# A nanobody against mycobacteriophage D29 Gp61

The target is Gp61 from D29, a phage that infects mycobacteria. Its site combines largely hydrophobic strands, lysine-bearing helices, a loop and the chain's C-terminal end.

Target sequence: MNRVAVIGNTNWQNKRKVQETLQMLKKKFGEELIVVGAGGNEGANSMVRKYALEFAIQYEEYNPSFSGYNMYSAMPESYYGKSYHFSQLHHRMKLIAERCDYMMILTNEMQLDPVLQTAWTKTKKLNKPVVILG

Starting nanobody: QVQLVESGGGLVQAGGSLRLSCAASGYTFDLNAMGWFRQAPGKEREGVAAMILPFEIALYADSVKGRFTISRDKGKNTVYLQMDSLKPEDTATYYCAAAFRFTGFDNWDHWGQGTQVTVSS

The two are predicted to dock like this:
């Protein structure tokens, strides 16, 4: 199996680029592809979930409440009307970097936001392929 | 900060083959993509082939798919374009390009000086 993390920022609006990215990965990796997403209700991460499911791509998700150290929360923070603690957002990205074999980051910003920077930095430290798309 | 040096261009008969190479030097640590573009006289520059380097995913223009192959040499940050079954319409100046961010064939950051490919009928 090939786990490719596809994550991005919350202000991402280009749906077609997300679709094209997932189709490109499906062509490259075939039935061995698993897309690892960060979850959420907005931007690139929400689109990745939507289109992975639409394209019948195997999909795993690490939202901020999906943590071995935060087991008493069964639902996403947005379901309870609460903001996630900043450290949980960063920890989720480290788990994704550890889980994936490859990472793609979708952003239209010149610099990675701090949470995406954590994902990039951890993936690089693990000597895993990471690319910025945007 | 990134320098791109193309080689391998020349004159070839229709149906023939050429192999272009492009070596990247300088600050290449975070290059995400390298690729090939071409421009014929009086035409706009167009993408030919690109590779997302960390994934080794190749992308091709429809006009060259099945005839051209992009590949890489990890040890030297060198990419190659194998051009087979060449046609007179492939005649152009071919440019190597590199990017720290991949957006398809748009918005590439660094460009070589180009190498001429001429395909005679």
């Amino acid at each position: 199996m090939n786990r490719v993390a596809v994550i991005g920022n919350t202000n991402w609006q280009n749906k077609r680029k997300v679709q094209e990215t997932l189709q490109m990965l499906k062509k490259k990796f075939g039935e061995e592809l698993i897309v690892v997403g960060a979850g959420g209700n907005e931007g690139a991460n929400s689109m990745v979930r939507k289109y992975a499911l639409e394209f019948a791509i195997q999909y795993e998700e690490y939202n901020p409440s999906f943590s071995g150290y935060n087991m008493y929360s069964a639902m996403p923070e947005s379901y309870y009307g609460k903001s996630y603690h900043f450290s949980q957002l960063h920890h989720r990205m480290k788990l994704i970097a550890e889980r994936c074999d490859y990472m793609m980051i979708l952003t239209n910003e010149m610099q990675l936001d701090p949470v995406l920077q954590t994902a990039w930095t951890k993936t690089k430290k693990l000597n895993k392929p990471v690319v910025i798309l945007g | 900060q990134v320098q791109l040096v193309e080689s391998g261009g020349g004159l070839v008969q229709a149906g023939g083959s050429l192999r272009l190479s492009c070596a990247a030097s300088g600050y290449t640590f975070d290059l995400n993509a390298m690729g090939w573009f071409r421009q014929a006289p009086g035409k706009e520059r167009e993408g030919v082939a690109a590779m997302i380097l960390p994934f080794e995913i190749a992308l091709y223009a429809d006009s060259v798919k099945g005839r051209f192959t992009i590949s890489r040499d990890k040890g030297k940050n060198t990419v190659y374009l194998q051009m087979d079954s060449l046609k007179p319409e492939d005649t152009a100046t071919y440019y190597c390009a590199a990017a720290f961010r991949f957006t398809g064939f748009d918005n590439w950051d660094h460009w070589g000086q180009g190498t001429q490919v001429t395909v005679s009928s």

Numbering is sequential along each chain and follows no antibody scheme. All structures and binding effects here are computed, not measured. Each variant is built from and compared with the current lead, initially the starting nanobody.

## The target's last strand and the M24–K28 helix

What does F to W at position 102 do? This CDR3 residue touches target L133 and forms backbone hydrogen bonds with I132 and G134.

Prediction: The mutation is expected to reduce affinity greatly, and no reliable complex emerges. The larger ring may disturb the backbone pairing.

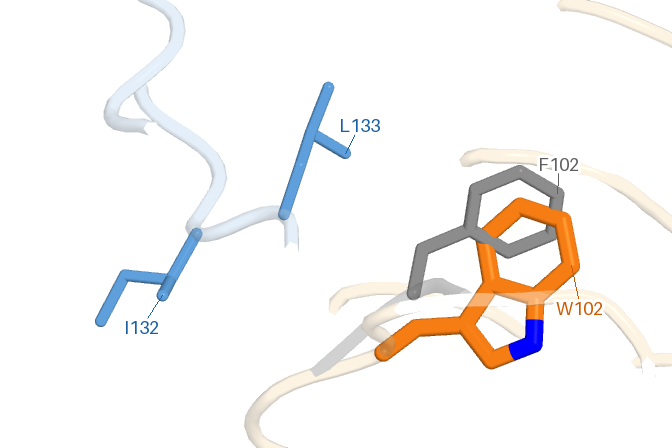
F to W at position 102, overlaid on the earlier pose, with the old side chain gray, the new one orange and target I132 and L133 blue. In every panel, a dashed line is a polar contact in that particular model; only those that persist from model to model count as bonds in the text.

How does I to S at position 57 fare, where CDR2 rests against target M24 and K28?

Prediction: The calculation strongly disfavors it and cannot place the binder with confidence. Serine probably offers too little nonpolar surface for methionine and the lysine's carbon chain.

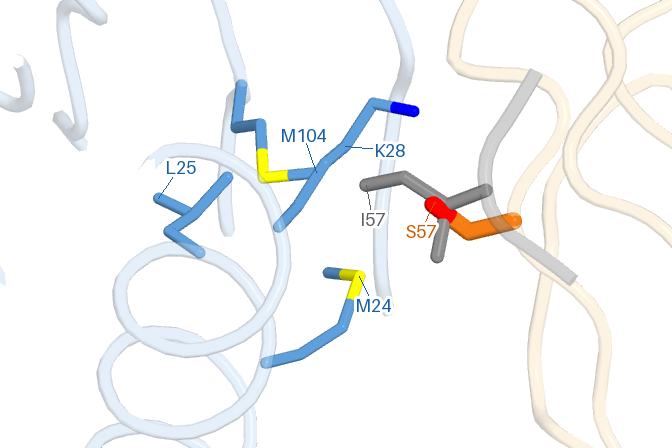
I to S at position 57, with target M24, L25, K28 and M104.

What about combining I to V at position 52, I to G at position 57 and F to V at position 102? The original side chains meet target M24 and V131, M24 and K28, and L133, respectively.

Prediction: The trio is predicted to be very damaging, leaving the binding geometry uncertain. Each mutation removes hydrophobic bulk, but their effects cannot be separated.

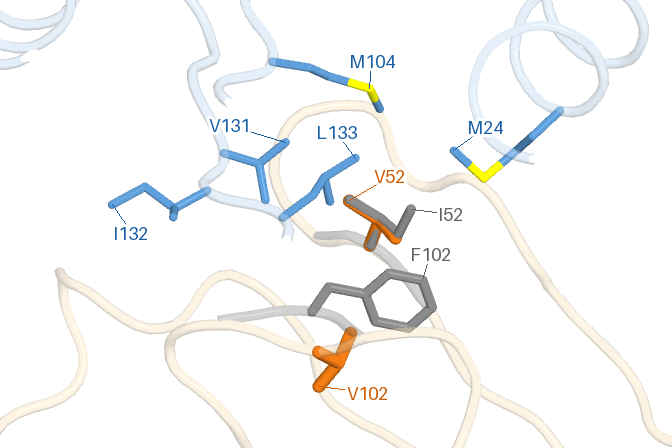
F to V at position 102 and I to V at position 52, overlaid on the earlier pose near target M24, V131 and L133.

Does W to Y at position 108 matter, at a CDR3 residue with no lasting target contact?

Prediction: It is predicted to be tolerated, with essentially no change. Tyrosine makes no lasting contact either, and the starting design remains the current lead.

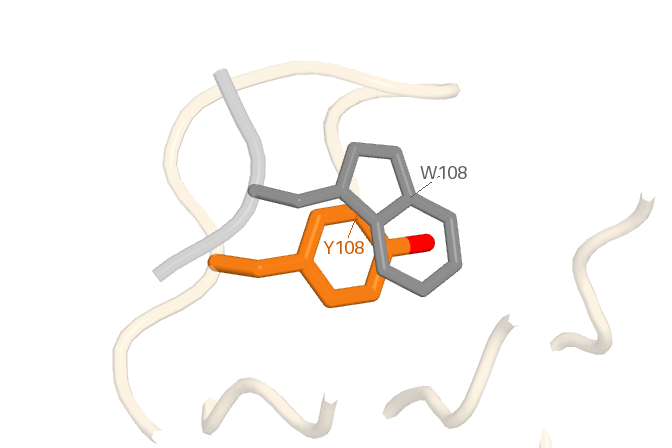
W to Y at position 108, with no target residue close enough to draw.

What follows from I to T at position 57, beside target M24 and K28?

Prediction: This is predicted to diminish binding sharply, with no dependable placement. Threonine keeps isoleucine's branching, so its smaller size or polar hydroxyl is the likely problem.

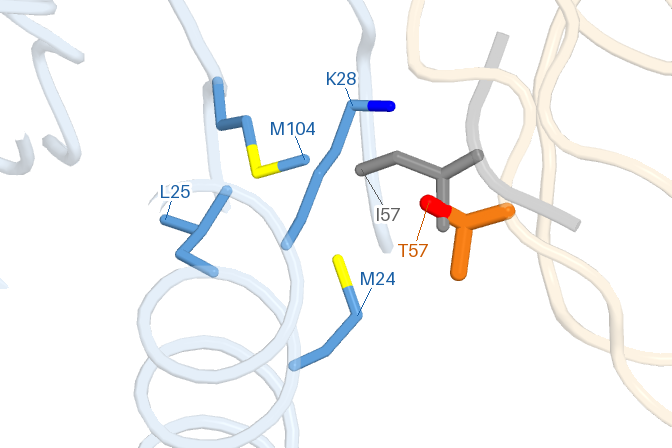
I to T at position 57, with target M24, L25, K28 and M104.

## CDR1 and CDR3 along the target's C-terminal stretch

What happens with N to W at position 32, R to I at position 101 and T to E at position 103? Binder N32 touches target V131 and hydrogen-bonds to the I132 backbone. Binder R101 touches target I132 and bonds to the E109 backbone, while binder T103 meets target G134.

Prediction: The set is heavily disfavored by the calculation, and no convincing complex forms. Lost side-chain hydrogen bonds may contribute, though no single mutation can be blamed.

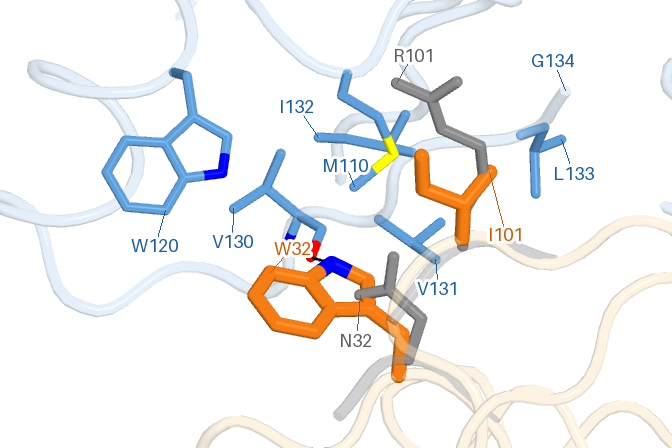
R to I at position 101 and N to W at position 32, with target M110, W120 and V130 through G134.

And T to N at position 103, where threonine lies against target G134?

Prediction: This is predicted to boost binding greatly, and the variant becomes the current lead. Asparagine keeps that contact and hydrogen-bonds to target K17, while binder R101 gains a bond to the target's M110 backbone. The amide plausibly reaches a lysine that threonine cannot.

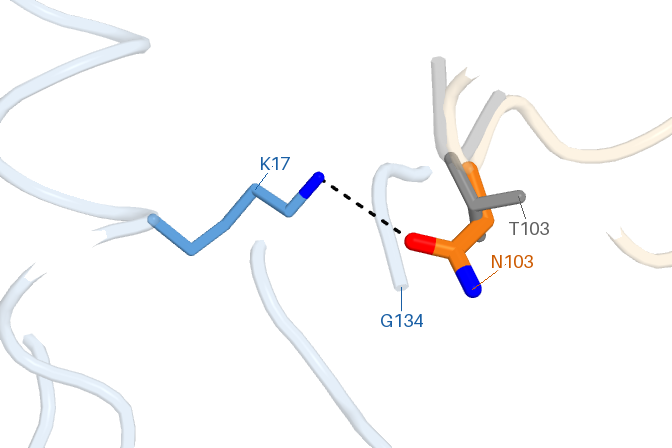
T to N at position 103, with target K17 and G134.

What comes of F to L at position 102, which touches target L133 and pairs with I132 and G134?

Prediction: Leucine is expected to reduce affinity. It retains the L133 contact and G134 bond but loses the I132 bond. The salt bridge from binder D30 to target K124 is among other losses. Phenylalanine's shape may seat the binder better.

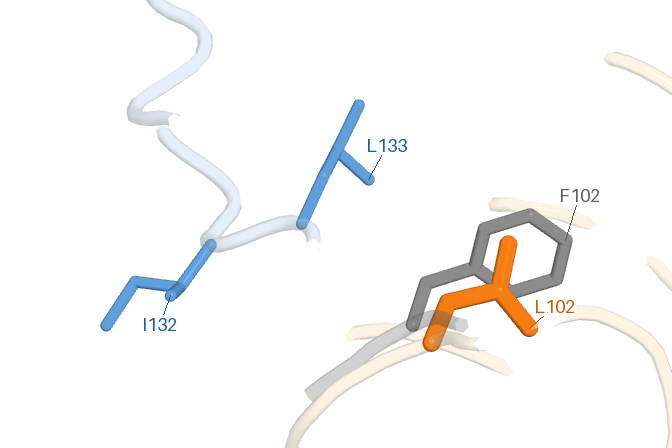
F to L at position 102, with target I132 and L133.

How do F to S at position 29, N to R at position 32 and A to T at position 58 fare together? Binder F29 grazes target K124, binder N32 touches target V131, and binder A58 has no steady contact.

Prediction: The combination is favored by the calculation, and all three are carried forward. Of the new residues, only R32 steadily engages the target, touching V131 and hydrogen-bonding to the V130 backbone despite the like charge of K124 nearby. That bond may help, but this variant does not isolate it.

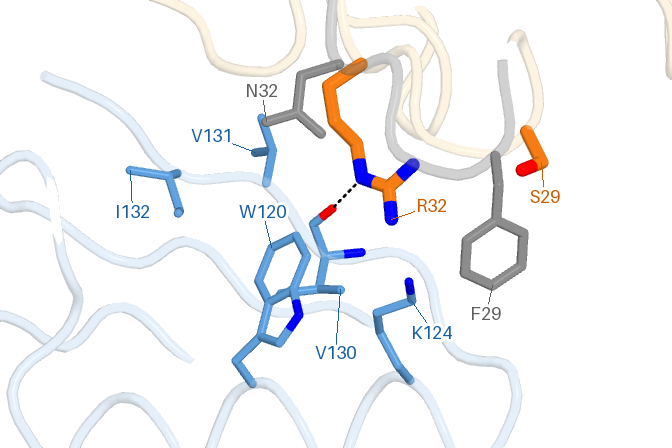
N to R at position 32 and F to S at position 29, with target W120, K124, V130 and V131.

What does N to F at position 103 do, where asparagine bonds to target K17 and touches G134?

Prediction: It is predicted to be severely damaging, and the binder's position becomes unclear. The bulky ring cannot replace the hydrogen bond and may crowd this spot.

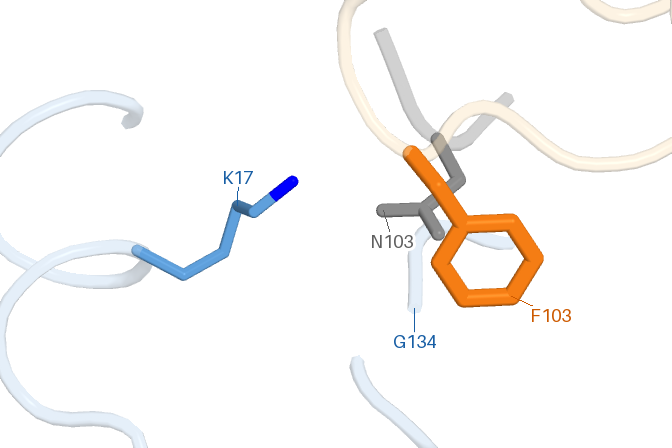
N to F at position 103, with target K17 and G134.

What about R to W at position 32, where arginine touches target V131 and bonds to V130, close to K124?

Prediction: Tryptophan is predicted to diminish binding greatly. It contacts target W120, K124, V130 and V131, but the hydrogen bond disappears. Broader contact and relief of charge repulsion apparently do not compensate.

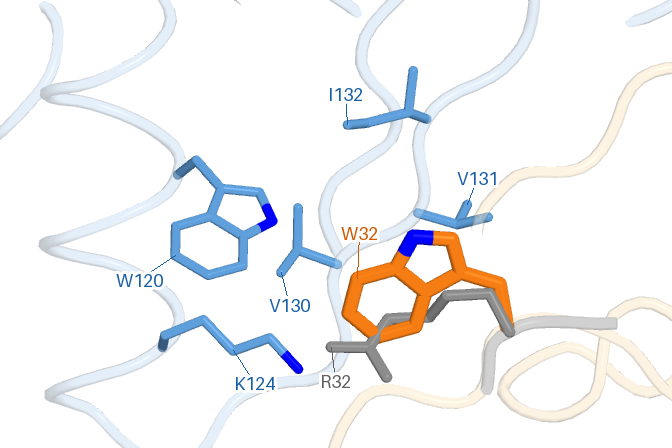
R to W at position 32, with target W120, K124, V130 and V131.

## The hydrophobic face and its borders

What is the effect of P to G at position 54, where CDR2 leans on target P129?

Prediction: Glycine is expected to enhance affinity and joins the current lead. It only brushes target Y102 and P129, and a backbone hydrogen bond to target K28 passes from binder F55 to E56. Added flexibility may let the loop settle more comfortably.

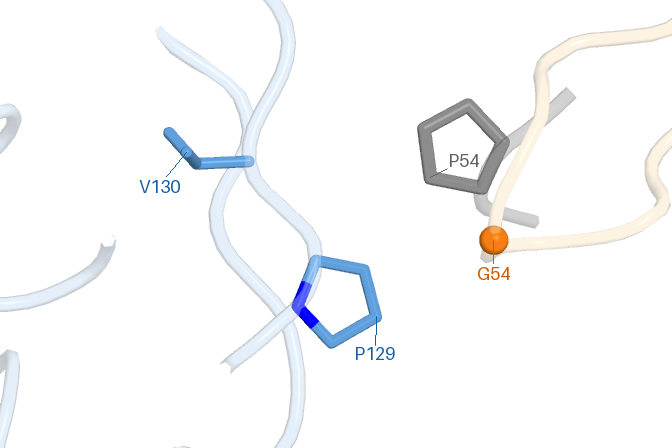
P to G at position 54, with target P129 and V130.

How does I to Y at position 57 affect the residue adjoining target M24 and K28?

Prediction: The calculation strongly disfavors tyrosine and finds no trustworthy arrangement. Together with the serine and threonine results, this suggests a need for a medium-sized nonpolar side chain.

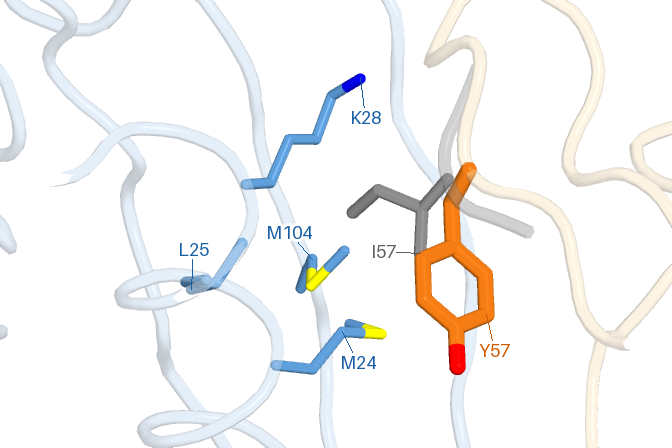
I to Y at position 57, with target M24, L25, K28 and M104.

And R to W at position 101, where arginine now bonds to the target's T107 and E109 backbones and touches I132?

Prediction: This is expected to reduce affinity steeply. Tryptophan lies against target E109, M110 and I132 but makes neither bond. The loop's carbonyls probably suit arginine's multiple hydrogen-bond donors.

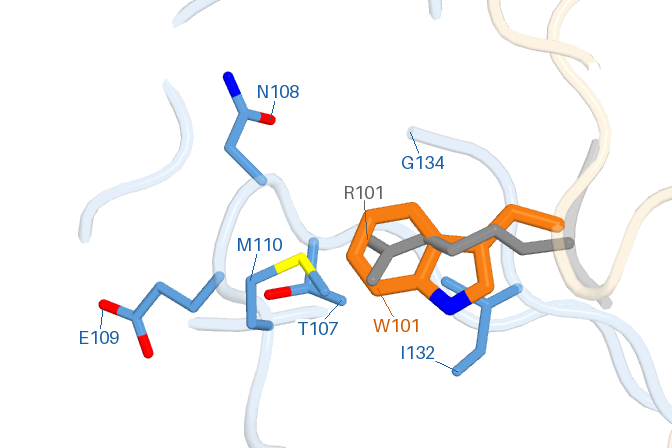
R to W at position 101, with target T107, E109, M110 and I132.

What results from F to Y at position 55, I to Y at position 57 and N to L at position 103? Binder F55 nestles among target Y102, M104 and P129 through V131. Binder I57 meets target M24 and K28, and binder N103 meets target K17 and G134.

Prediction: The variant is predicted to be highly damaging, with no clear binding mode. Tyrosine at 57 is already strongly disfavored alone, so little can be inferred about the other two.

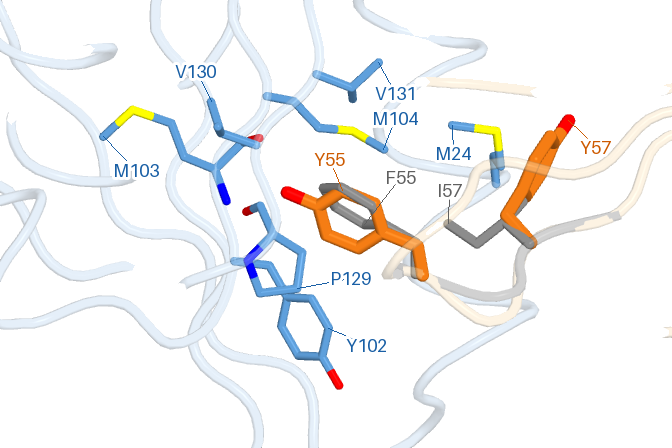
F to Y at position 55 and I to Y at position 57, overlaid on the earlier pose near target M24, Y102, M104 and V131.

What about R to Q at position 32, F to Y at position 102 and N to S at position 103? On the target, the arginine engages W120, V130 and V131, the phenylalanine I132 through G134, and the asparagine K17 and G134.

Prediction: Together they are predicted to diminish binding. Glutamine bonds to the backbone of target I132 instead of V130, tyrosine loses the G134 bond, and serine loses the K17 bond. Any of these could contribute.

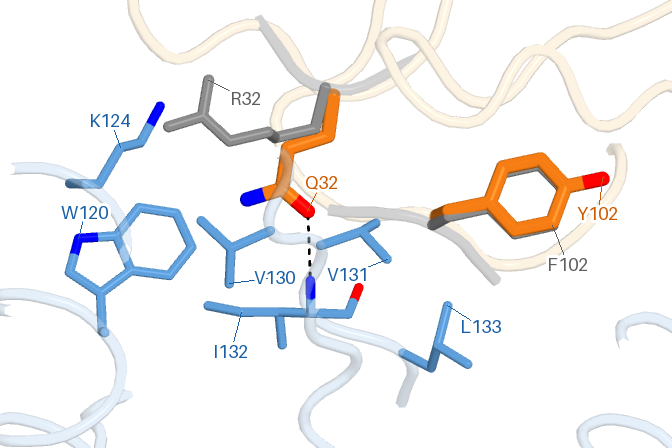
R to Q at position 32 and F to Y at position 102, with target W120 and V130 through L133.

What does R to N at position 32 do, restoring the starting residue where arginine contacts target W120, V130 and V131?

Prediction: The reversal is disfavored by the calculation. Asparagine keeps only the V131 contact, and binder D30 loses its salt bridge to target K124. Arginine's reach therefore probably contributed to the earlier three-mutation gain.

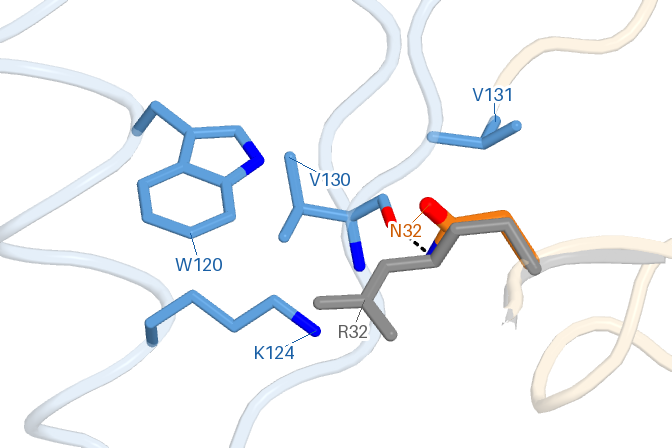
R to N at position 32, with target W120, K124, V130 and V131.

How does F to L at position 55 fare, where the ring spans target Y102, M104 and P129 through V131?

Prediction: Leucine is expected to reduce affinity greatly. It touches only target Y102 and M104, apparently being too small to bridge both strands.

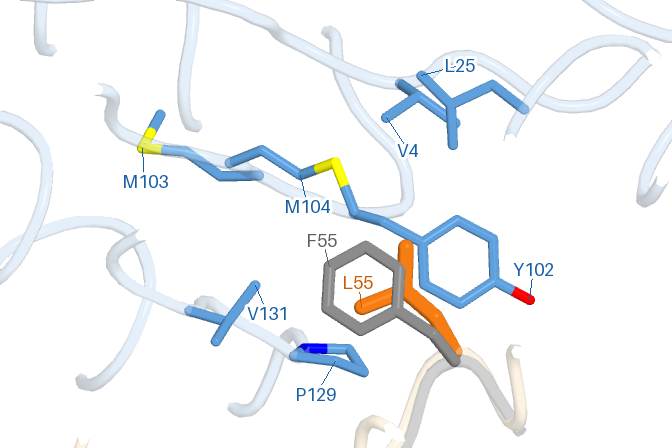
F to L at position 55, with target Y102, M104, P129 and V131.

## The whole interface

The best design overall carries F to S at position 29, N to R at position 32, P to G at position 54, A to T at position 58 and T to N at position 103. It is strongly favored over the start, and its interface is modelled with confidence.

Final sequence: QVQLVESGGGLVQAGGSLRLSCAASGYTSDLRAMGWFRQAPGKEREGVAAMILGFEITLYADSVKGRFTISRDKGKNTVYLQMDSLKPEDTATYYCAAAFRFNGFDNWDHWGQGTQVTVSS

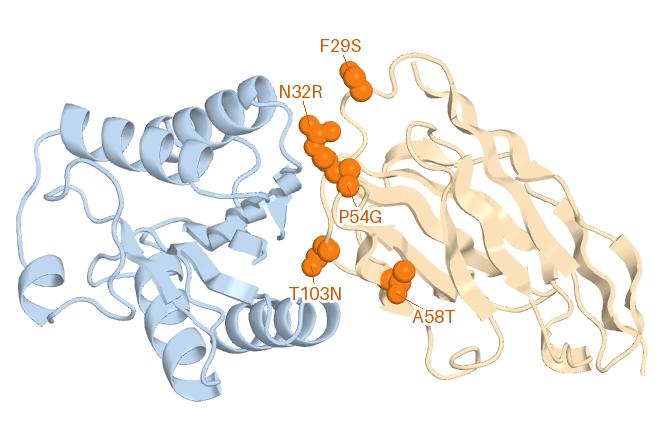
The final complex, with the target pale blue, the binder pale orange and side chains that differ from the start as orange spheres.

The predictions favor a hydrophobic CDR2 core, with an aromatic F55 spanning the target's strands and a medium-sized aliphatic I57 against target M24 and K28. Binder I52 adjoins this core but is never changed alone, and flexible glycine is preferred to proline at 54. In CDR3, phenylalanine at 102, whose backbone pairs with the target's last strand, is favored over both leucine and tryptophan.

Around this core, they favor hydrogen-bonding side chains: arginines at binder positions 32 and 101 that reach the target's backbone, and asparagine at 103 for target K17. Binder D30 adds a salt bridge whose value is untested. The predictions argue against large aromatics at 32, 101 and 103, small polar residues or tyrosine at 57, and trimming either interface phenylalanine to leucine.